Nanobody variants against a bacterial HIT domain-containing protein

The target was a bacterial protein containing a HIT (histidine triad) domain. Its binding site consisted mostly of loops, together with a helical stretch near the N-terminus.

Target sequence: MSSADCLFCKFVSRDIEPDVVGETEHSLAFRDINAQAPTHVLVVPKRHVANAGELAEASAEELQDVVLLARSVAGGEGLAGDYRLVFNTGAGAGQSVFHAHLHLLGGRSMQWPPG

Starting nanobody (VHH) sequence: EVQLVESGGGLVQAGGSLRLSCAASGFTISENFMDWYRQAPGKQRVVVASIDIGSLGYYSNSVKGRFTISRDNAKNTVYLQMNSLKPEDTAVYYCAADVRELRKQTSTSYWGQGTQVTVSS

Structure prediction before any mutation:
Amino acid sequence: MSSADCLFCKFVSRDIEPDVVGETEHSLAFRDINAQAPTHVLVVPKRHVANAGELAEASAEELQDVVLLARSVAGGEGLAGDYRLVFNTGAGAGQSVFHAHLHLLGGRSMQWPPG
Amino acid sequence: EVQLVESGGGLVQAGGSLRLSCAASGFTISENFMDWYRQAPGKQRVVVASIDIGSLGYYSNSVKGRFTISRDNAKNTVYLQMNSLKPEDTAVYYCAADVRELRKQTSTSYWGQGTQVTVSS
């Protein structure tokens, strides 16, 4: 009996196919179907790690790749350097899937405060 | 003790419908991810549907548009509504829970015993 994969691992394997908007060797970008901005894309490492801090400890290259893919997707979405990147860490900060993921938000004015 | 008990399987003609139920105990389904998997004869167990903590459903391409995952938090029960059934849907269907361990930022998988669905042509 194998363990059930987390939701984002299911996306990476394509056992469940998300709306993919970008992909690199190390990362996958897909649209959040419960969008909170005109552009709301999630960028995930293909490696299963719980959060951004764990990703950073596991591989500087893979963390860099997530951020650079987010920038590339933002360019393709016409955001011209105006977007917000968010990692939520832990349930108290709004993380529901314990697989590191970066929110790319844009297409509207991003208000202060950042949270 | 975590338990998942599936029911509602059976024999149905192609084009027909079935509704599977998964009664959960030992944890609260509303705070966890719930899945339906299936295993056809001689094949690997594969996910067909997942429901997130906000009750948003996700589906494999083979069932998208035909199956709907839902839950009733008051009854601690997850459902799979299966419409437009095809012989290829014949499998044992398993409810799975990915029970979150929030302090550890991880989860533990639990499985039911499965319920047989047979679709005849």
């Amino acid at each position: 009996m194998s363990s059930a994969d987390c939701l984002f691992c299911k996306f990476v394997s394509r056992d469940i196919e998300p709306d993919v908007v970008g992909e690199t060797e190390h990362s996958l970008a897909f649209r959040d179907i419960n969008a909170q901005a005109p552009t709301h894309v999630l960028v995930v490492p293909k490696r299963h790690v719980a959060n951004a801090g764990e990703l950073a400890e596991a591989s500087a290259e893979e963390l860099q790749d997530v951020v650079l893919l987010a920038r590339s997707v933002a360019g393709g979405e016409g955001l011209a350097g105006d977007y917000r990147l968010v990692f939520n860490t832990g349930a108290g900060a709004g993380q529901s899937v314990f697989h590191a993921h970066l929110h790319l938000l844009g297409g509207r004015s991003m208000q202060w405060p950042p949270g | 003790e975590v338990q998942l008990v599936e029911s509602g399987g059976g024999l149905v003609q192609a084009g027909g419908s079935l509704r599977l139920s998964c009664a959960a105990s030992g944890f609260t389904i509303s705070e966890n991810f719930m899945d339906w998997y299936r295993q056809a004869p001689g094949k690997q167990r594969v996910v067909v549907a997942s429901i997130d903590i906000g009750s948003l459903g996700y589906y494999s391409n083979s069932v998208k548009g035909r199956f709907t995952i839902s839950r009733d938090n008051a009854k601690n029960t997850v459902y799979l509504q299966m419409n437009s059934l095809k012989p290829e849907d014949t499998a044992v269907y398993y409810c799975a829970a990915d029970v979150r361990e929030l302090r550890k930022q991880t989860s533990t998988s639990y499985w039911g015993q499965g319920t047989q669905v047979t679709v005849s042509s």

All structures and binding effects described here were computed, not measured at the bench. Residues were numbered sequentially along each chain rather than by an antibody scheme. Each mutant was made from the best design so far and compared with it, and edits were carried forward only where stated.

Changing Tyr58 to Met in CDR2 sharply decreased predicted affinity. The tyrosine had rested against a hydrophobic patch formed by target Leu7, Phe11, Ile16 and Ile33, and without it the nanobody could not be placed reliably. A slender, flexible methionine probably could not cover the patch as the broad ring did.

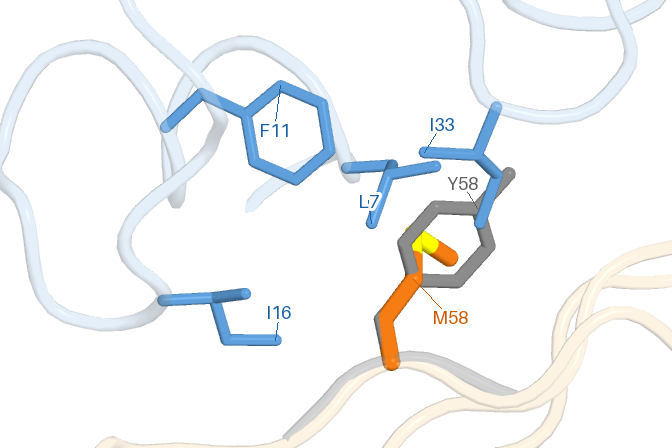
Tyr58 to Met, overlaid on the earlier pose, with the old side chain gray, the new one orange and target Leu7, Phe11, Ile16 and Ile33 blue. Dashes in these pictures mark polar contacts in a single prediction; the text counts only contacts that most of the models share.

Gly57 to His, also in CDR2, was predicted to be highly damaging. The glycine had made no consistent contact with the target, and the mutant gave no dependable complex, so contacts did not explain the result. The loop may have needed a backbone shape that glycine adopts easily.

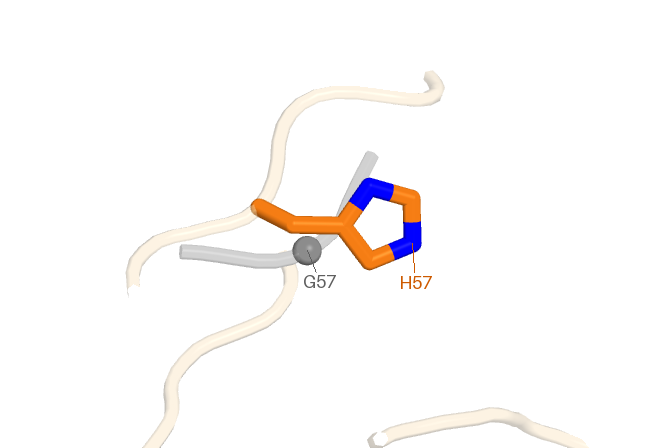
Gly57 to His, overlaid on the earlier pose, with no target residue near enough to draw.

A mutant combining Ala96 to Met and Arg100 to Thr in CDR3 greatly underperformed in silico. Binder Ala96 had only grazed target Ala4, whereas Arg100 had hydrogen-bonded to the backbone of target Ser96 and lain against Phe98. No convincing binding mode remained, which could have reflected the missing arginine, the bulkier methionine or both.

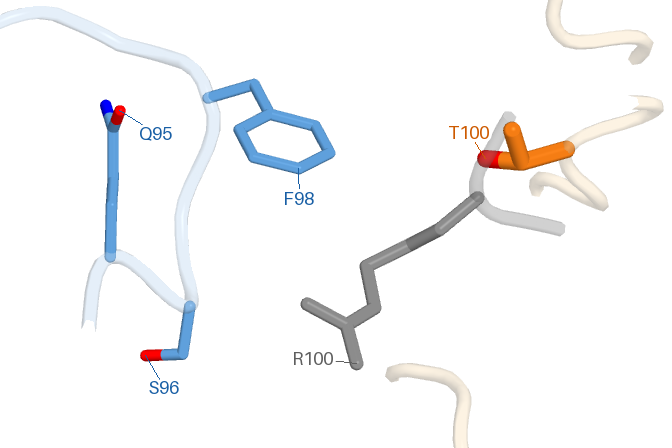
Arg100 to Thr, overlaid on the earlier pose beside target Gln95, Ser96 and Phe98.

With Leu56 to Ile in CDR2, predicted binding was improved, and this mutant became the best design so far. Leucine had contacted target Ile33, and isoleucine reached Asn34 as well, although framework Arg45 lost its contact with target Met1. Branching closer to the backbone may have fitted this edge of the hydrophobic patch better.

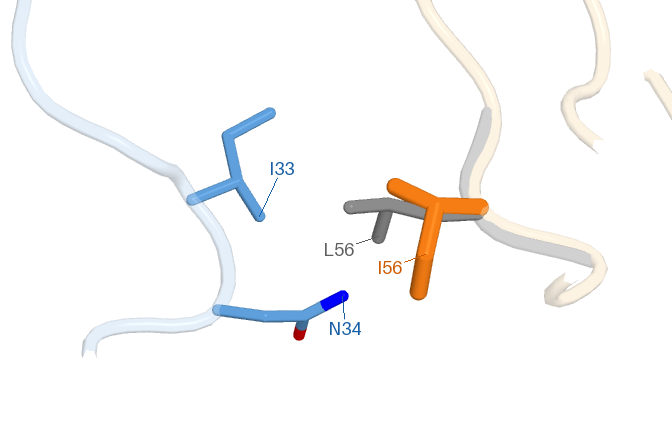
Leu56 to Ile, with target Ile33 and Asn34.

Arg100 to Leu in CDR3 was expected to hurt binding severely, and it left the nanobody's placement uncertain. Leucine could in principle have packed against target Phe98, but its side chain could not replace the hydrogen bond to the Ser96 backbone. The position appeared to need arginine's long reach and polar tip.

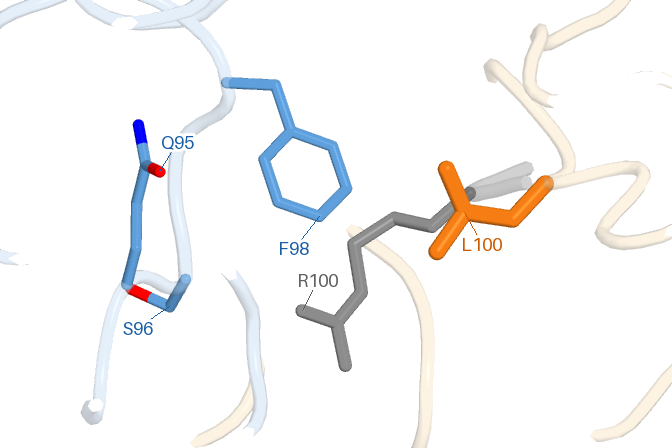
Arg100 to Leu, overlaid on the earlier pose beside target Gln95, Ser96 and Phe98.

Phe33 to Asn in CDR1 probably reduced predicted binding. The ring had packed against target Ser96 and Val97, while asparagine only brushed these residues and Leu7. Binder Leu102 also lost contact with target Ala91 and Phe98, and binder Gln105 with Phe98, suggesting that the ring helped seat neighboring CDR3.

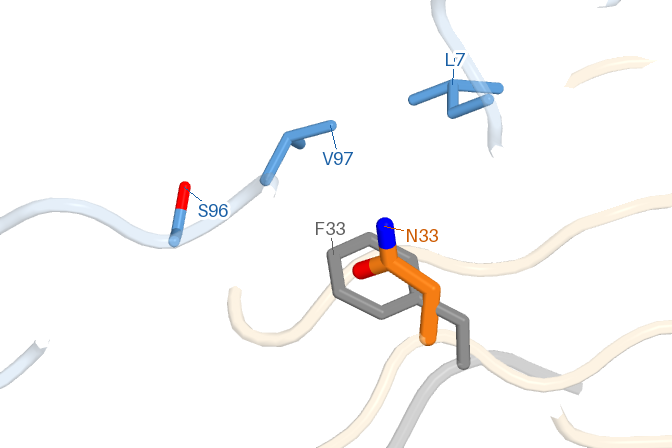
Phe33 to Asn, with target Leu7, Ser96 and Val97.

Predicted affinity decreased steeply with Gln105 to Glu in CDR3. Glutamate kept the hydrogen bond to target Asn51 and the packing against Phe98, but brought a negative charge close to target Glu54. Binder Leu102 also came away from target Ala91 and Phe98. Because the two side chains are nearly identical in shape, repulsion was the likely cause.

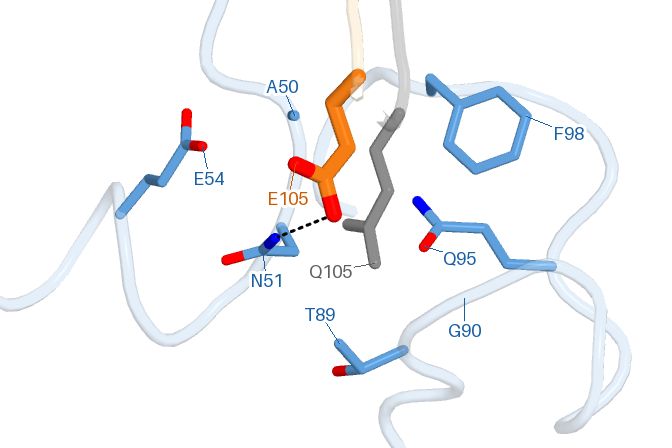
Gln105 to Glu, with target residues including Asn51, Glu54 and Phe98.

Ser50 to Lys in CDR2 was predicted to be very damaging. The serine had sat in light contact with target Leu7, Lys10 and Ile16, and the mutant yielded no trustworthy arrangement of the two proteins. A long, positive side chain probably crowded this space and repelled target Lys10.

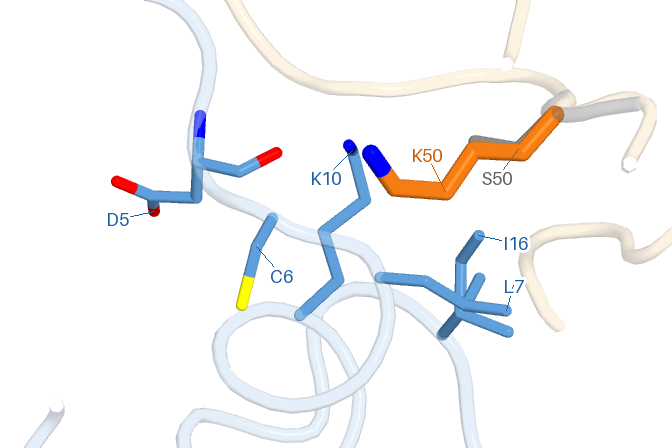
Ser50 to Lys, overlaid on the earlier pose near target residues including Leu7, Lys10 and Ile16.

The CDR1 mutant Phe33 to Ser underperformed in silico. Serine made no lasting contact where the ring had met target Ser96 and Val97. Packing was also lost between binder Leu102 and target Ala91, and between binder Gln105 and target Phe98. As with asparagine, a small polar residue seemed unable to fill the ring's place.

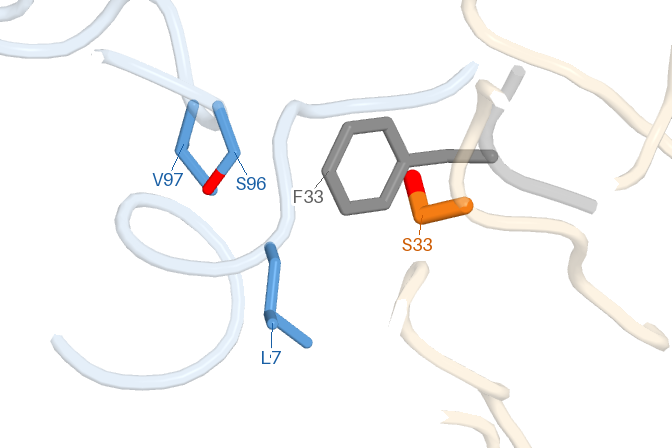
Phe33 to Ser, with target Leu7, Ser96 and Val97.

Asp35 to Lys in CDR1 greatly reduced predicted binding. The aspartate had formed a salt bridge with target Lys10, and no reliable complex emerged once its charge was reversed. The edit presumably turned an attraction into a repulsion.

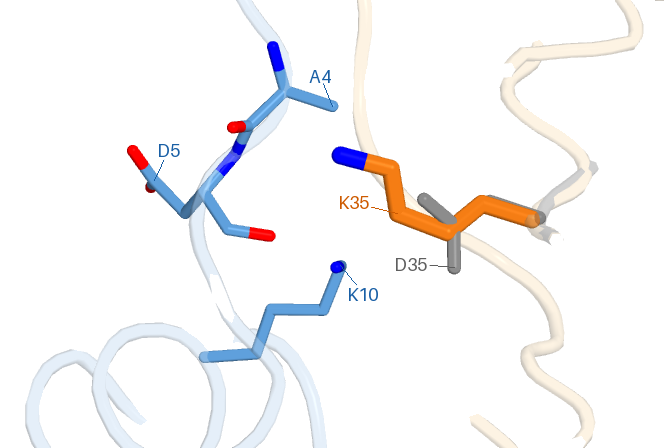
Asp35 to Lys, overlaid on the earlier pose beside target Ala4, Asp5 and Lys10.

Together, Ser55 to Gly in CDR2 and Glu101 to Asp in CDR3 were predicted to be advantageous, and both were carried forward. Position 55 had no persistent target contact before or after, and either acid at 101 only skimmed target Phe98. Elsewhere, framework Arg45 and Trp111 gained packing against target Met1. An indirect effect on loop shape was possible, but the local contacts offered no explanation, and neither edit could be credited alone.

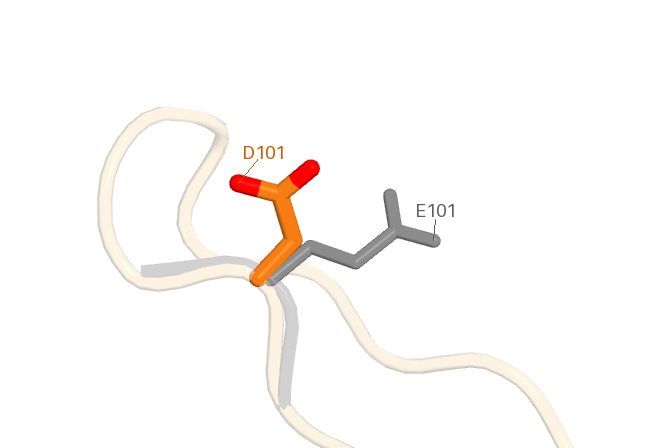
Glu101 to Asp, with no target residue near enough to draw.

For Asp98 to Arg in CDR3, predicted affinity decreased greatly. The aspartate had lightly touched target Cys6. The mutant was modelled in a different pose, with the arginine hydrogen-bonded to the backbone of target Pro38 and close to the like charge of target Arg31. A large positive residue may have been incompatible with the original site around target Lys10.

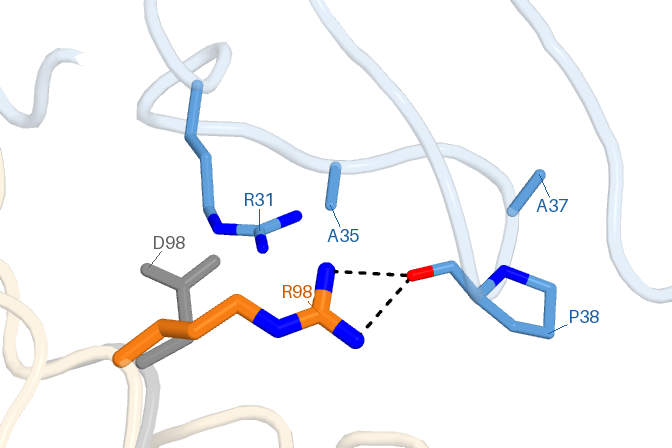
Asp98 to Arg, with the old binder overlaid on the new pose beside target Arg31, Ala35, Ala37 and Pro38.

For Asp98 to Glu, predicted affinity increased, and the edit was kept. Where aspartate had merely grazed target Cys6, glutamate packed against Ala4 and formed a salt bridge with Lys10. Binder Trp111 also gained packing against target Ser2. The extra methylene group apparently carried the negative charge within reach of the lysine, which was already paired with binder Asp35.

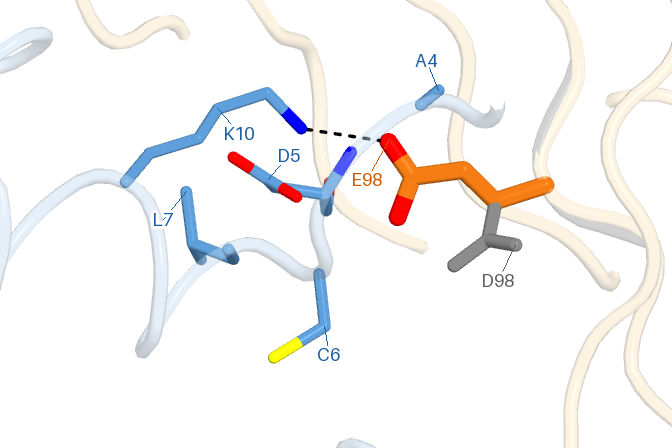
Asp98 to Glu, with target Ala4, Asp5, Cys6, Leu7 and Lys10.

Pairing Arg100 to Ala with Leu102 to Phe in CDR3 was expected to hurt binding badly. The arginine had engaged target Ser96 and Phe98, and the leucine had lain against target Ala91 and Phe98. The mutant could not be positioned with confidence. Losing arginine may have been enough, given the Arg100 to Leu result, so the effect of the phenylalanine remained unknown.

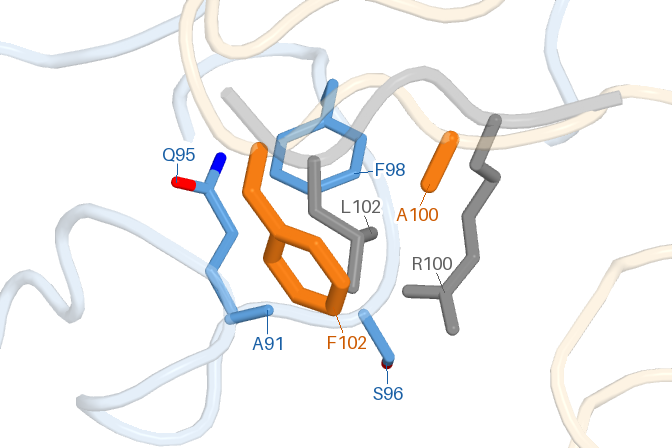
Arg100 to Ala and Leu102 to Phe, with target Ala91, Gln95, Ser96 and Phe98.

The mutant carrying Tyr58 to Ser in CDR2 and Gln105 to Thr in CDR3 underperformed by a wide margin in silico. It lacked both the ring that had covered the target's hydrophobic patch and the glutamine that had reached target Asn51 and Phe98, and its binding mode was unresolved. Both replacements may have been too short, although their effects could not be separated.

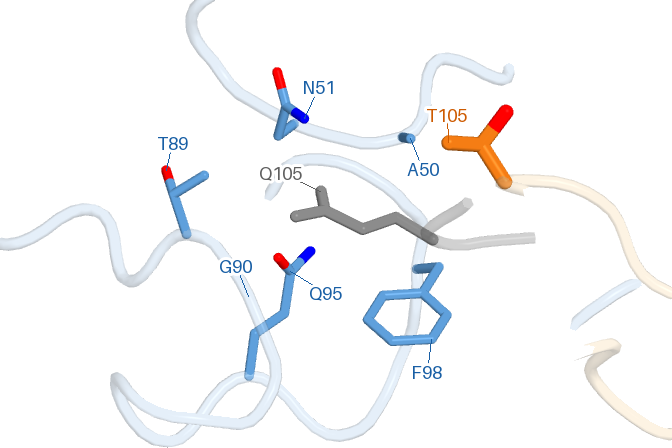
Gln105 to Thr, overlaid on the earlier pose near target residues including Asn51 and Phe98.

Phe33 to Asn, repeated on the design that now included Gly55, Glu98 and Asp101, strongly reduced predicted binding. Packing against target Ser96 and Val97 gave way to glancing contacts with Leu7 and Val97. Binder Tyr37 lost its hydrogen bond to the target Asp5 backbone, while binder Glu98 and Trp111 lost packing against target Ala4 and Ser2, respectively. Removing the ring again seemed to loosen other parts of the interface.

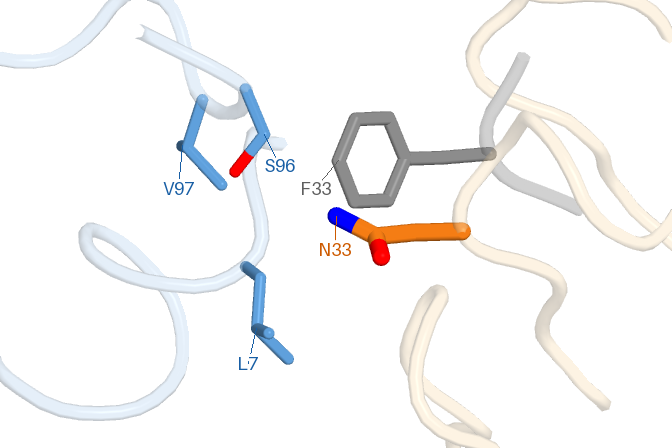
Phe33 to Asn, with target Leu7, Ser96 and Val97.

Glu31 to Asp in CDR1 left predicted binding essentially unchanged and was not carried forward. Neither acid made sustained contact with the target, which probably explained the tolerance. Binder Trp111 lost its packing against target Ser2 at no evident cost.

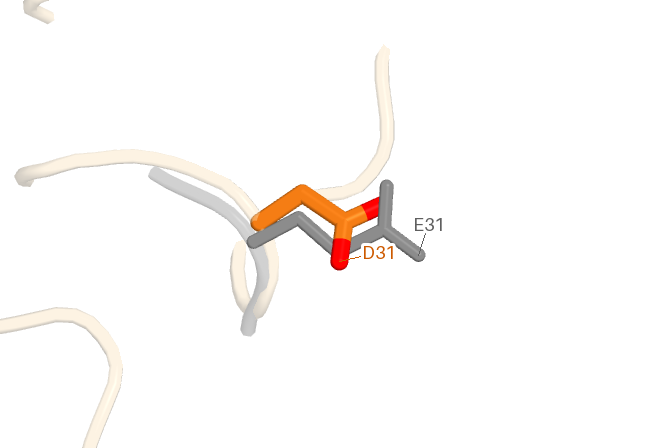
Glu31 to Asp, with no target residue near enough to draw.

Asp101 to Trp in CDR3 was predicted to be severely damaging. Aspartate had only brushed target Phe98, and tryptophan found no stable partner. Binder Glu98 lost both its packing against target Ala4 and its salt bridge with Lys10, and binder Arg100 lost its hydrogen bond to target Ser96. The bulky ring probably distorted the loop that presented these residues.

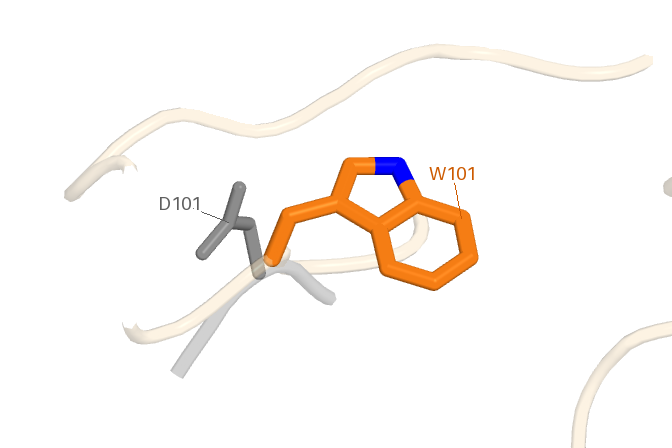
Asp101 to Trp, with no target residue near enough to draw.

The best design overall combined Ser55 to Gly, Leu56 to Ile, Asp98 to Glu and Glu101 to Asp. It far outperformed the starting nanobody in silico, and its interface was modelled with confidence.

Final sequence: EVQLVESGGGLVQAGGSLRLSCAASGFTISENFMDWYRQAPGKQRVVVASIDIGGIGYYSNSVKGRFTISRDNAKNTVYLQMNSLKPEDTAVYYCAAEVRDLRKQTSTSYWGQGTQVTVSS

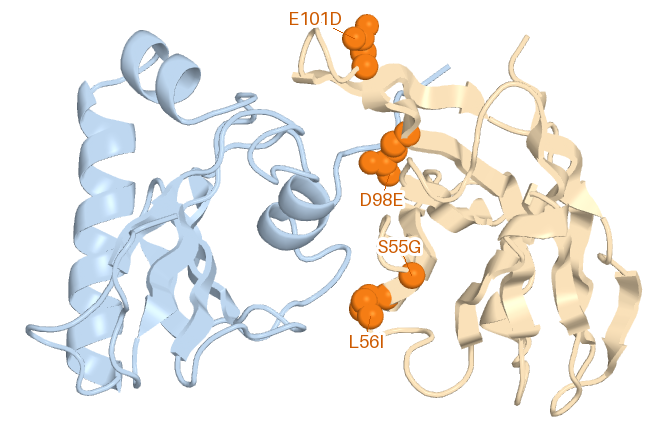
The final complex, with the target pale blue, the binder pale orange and side chains that differ from the start as orange spheres.

Overall, the predictions favored a binder that met target Lys10 with acids, namely Asp35 and the longer glutamate at 98. They favored aromatic rings at binder position 58, over target Leu7, Phe11, Ile16 and Ile33, and at position 33, against target Ser96 and Val97, along with isoleucine at 56 beside target Ile33. Around target Phe98, the preferred binder residues were Arg100 and neutral Gln105, each combining packing with a hydrogen bond. Binder Leu102 added hydrophobic contact there, while Tyr37, Val47, Ser109 and Trp111 lined the target's N-terminal region and Ile53 met target Ser96, although none of these was varied alone. The predictions argued against positive charge at binder positions 35, 50 and 98, negative charge at 105 near target Glu54, smaller side chains at 33, 58 and 100, and bulky rings at 57 and 101, where loop shape seemed to matter more than direct contact.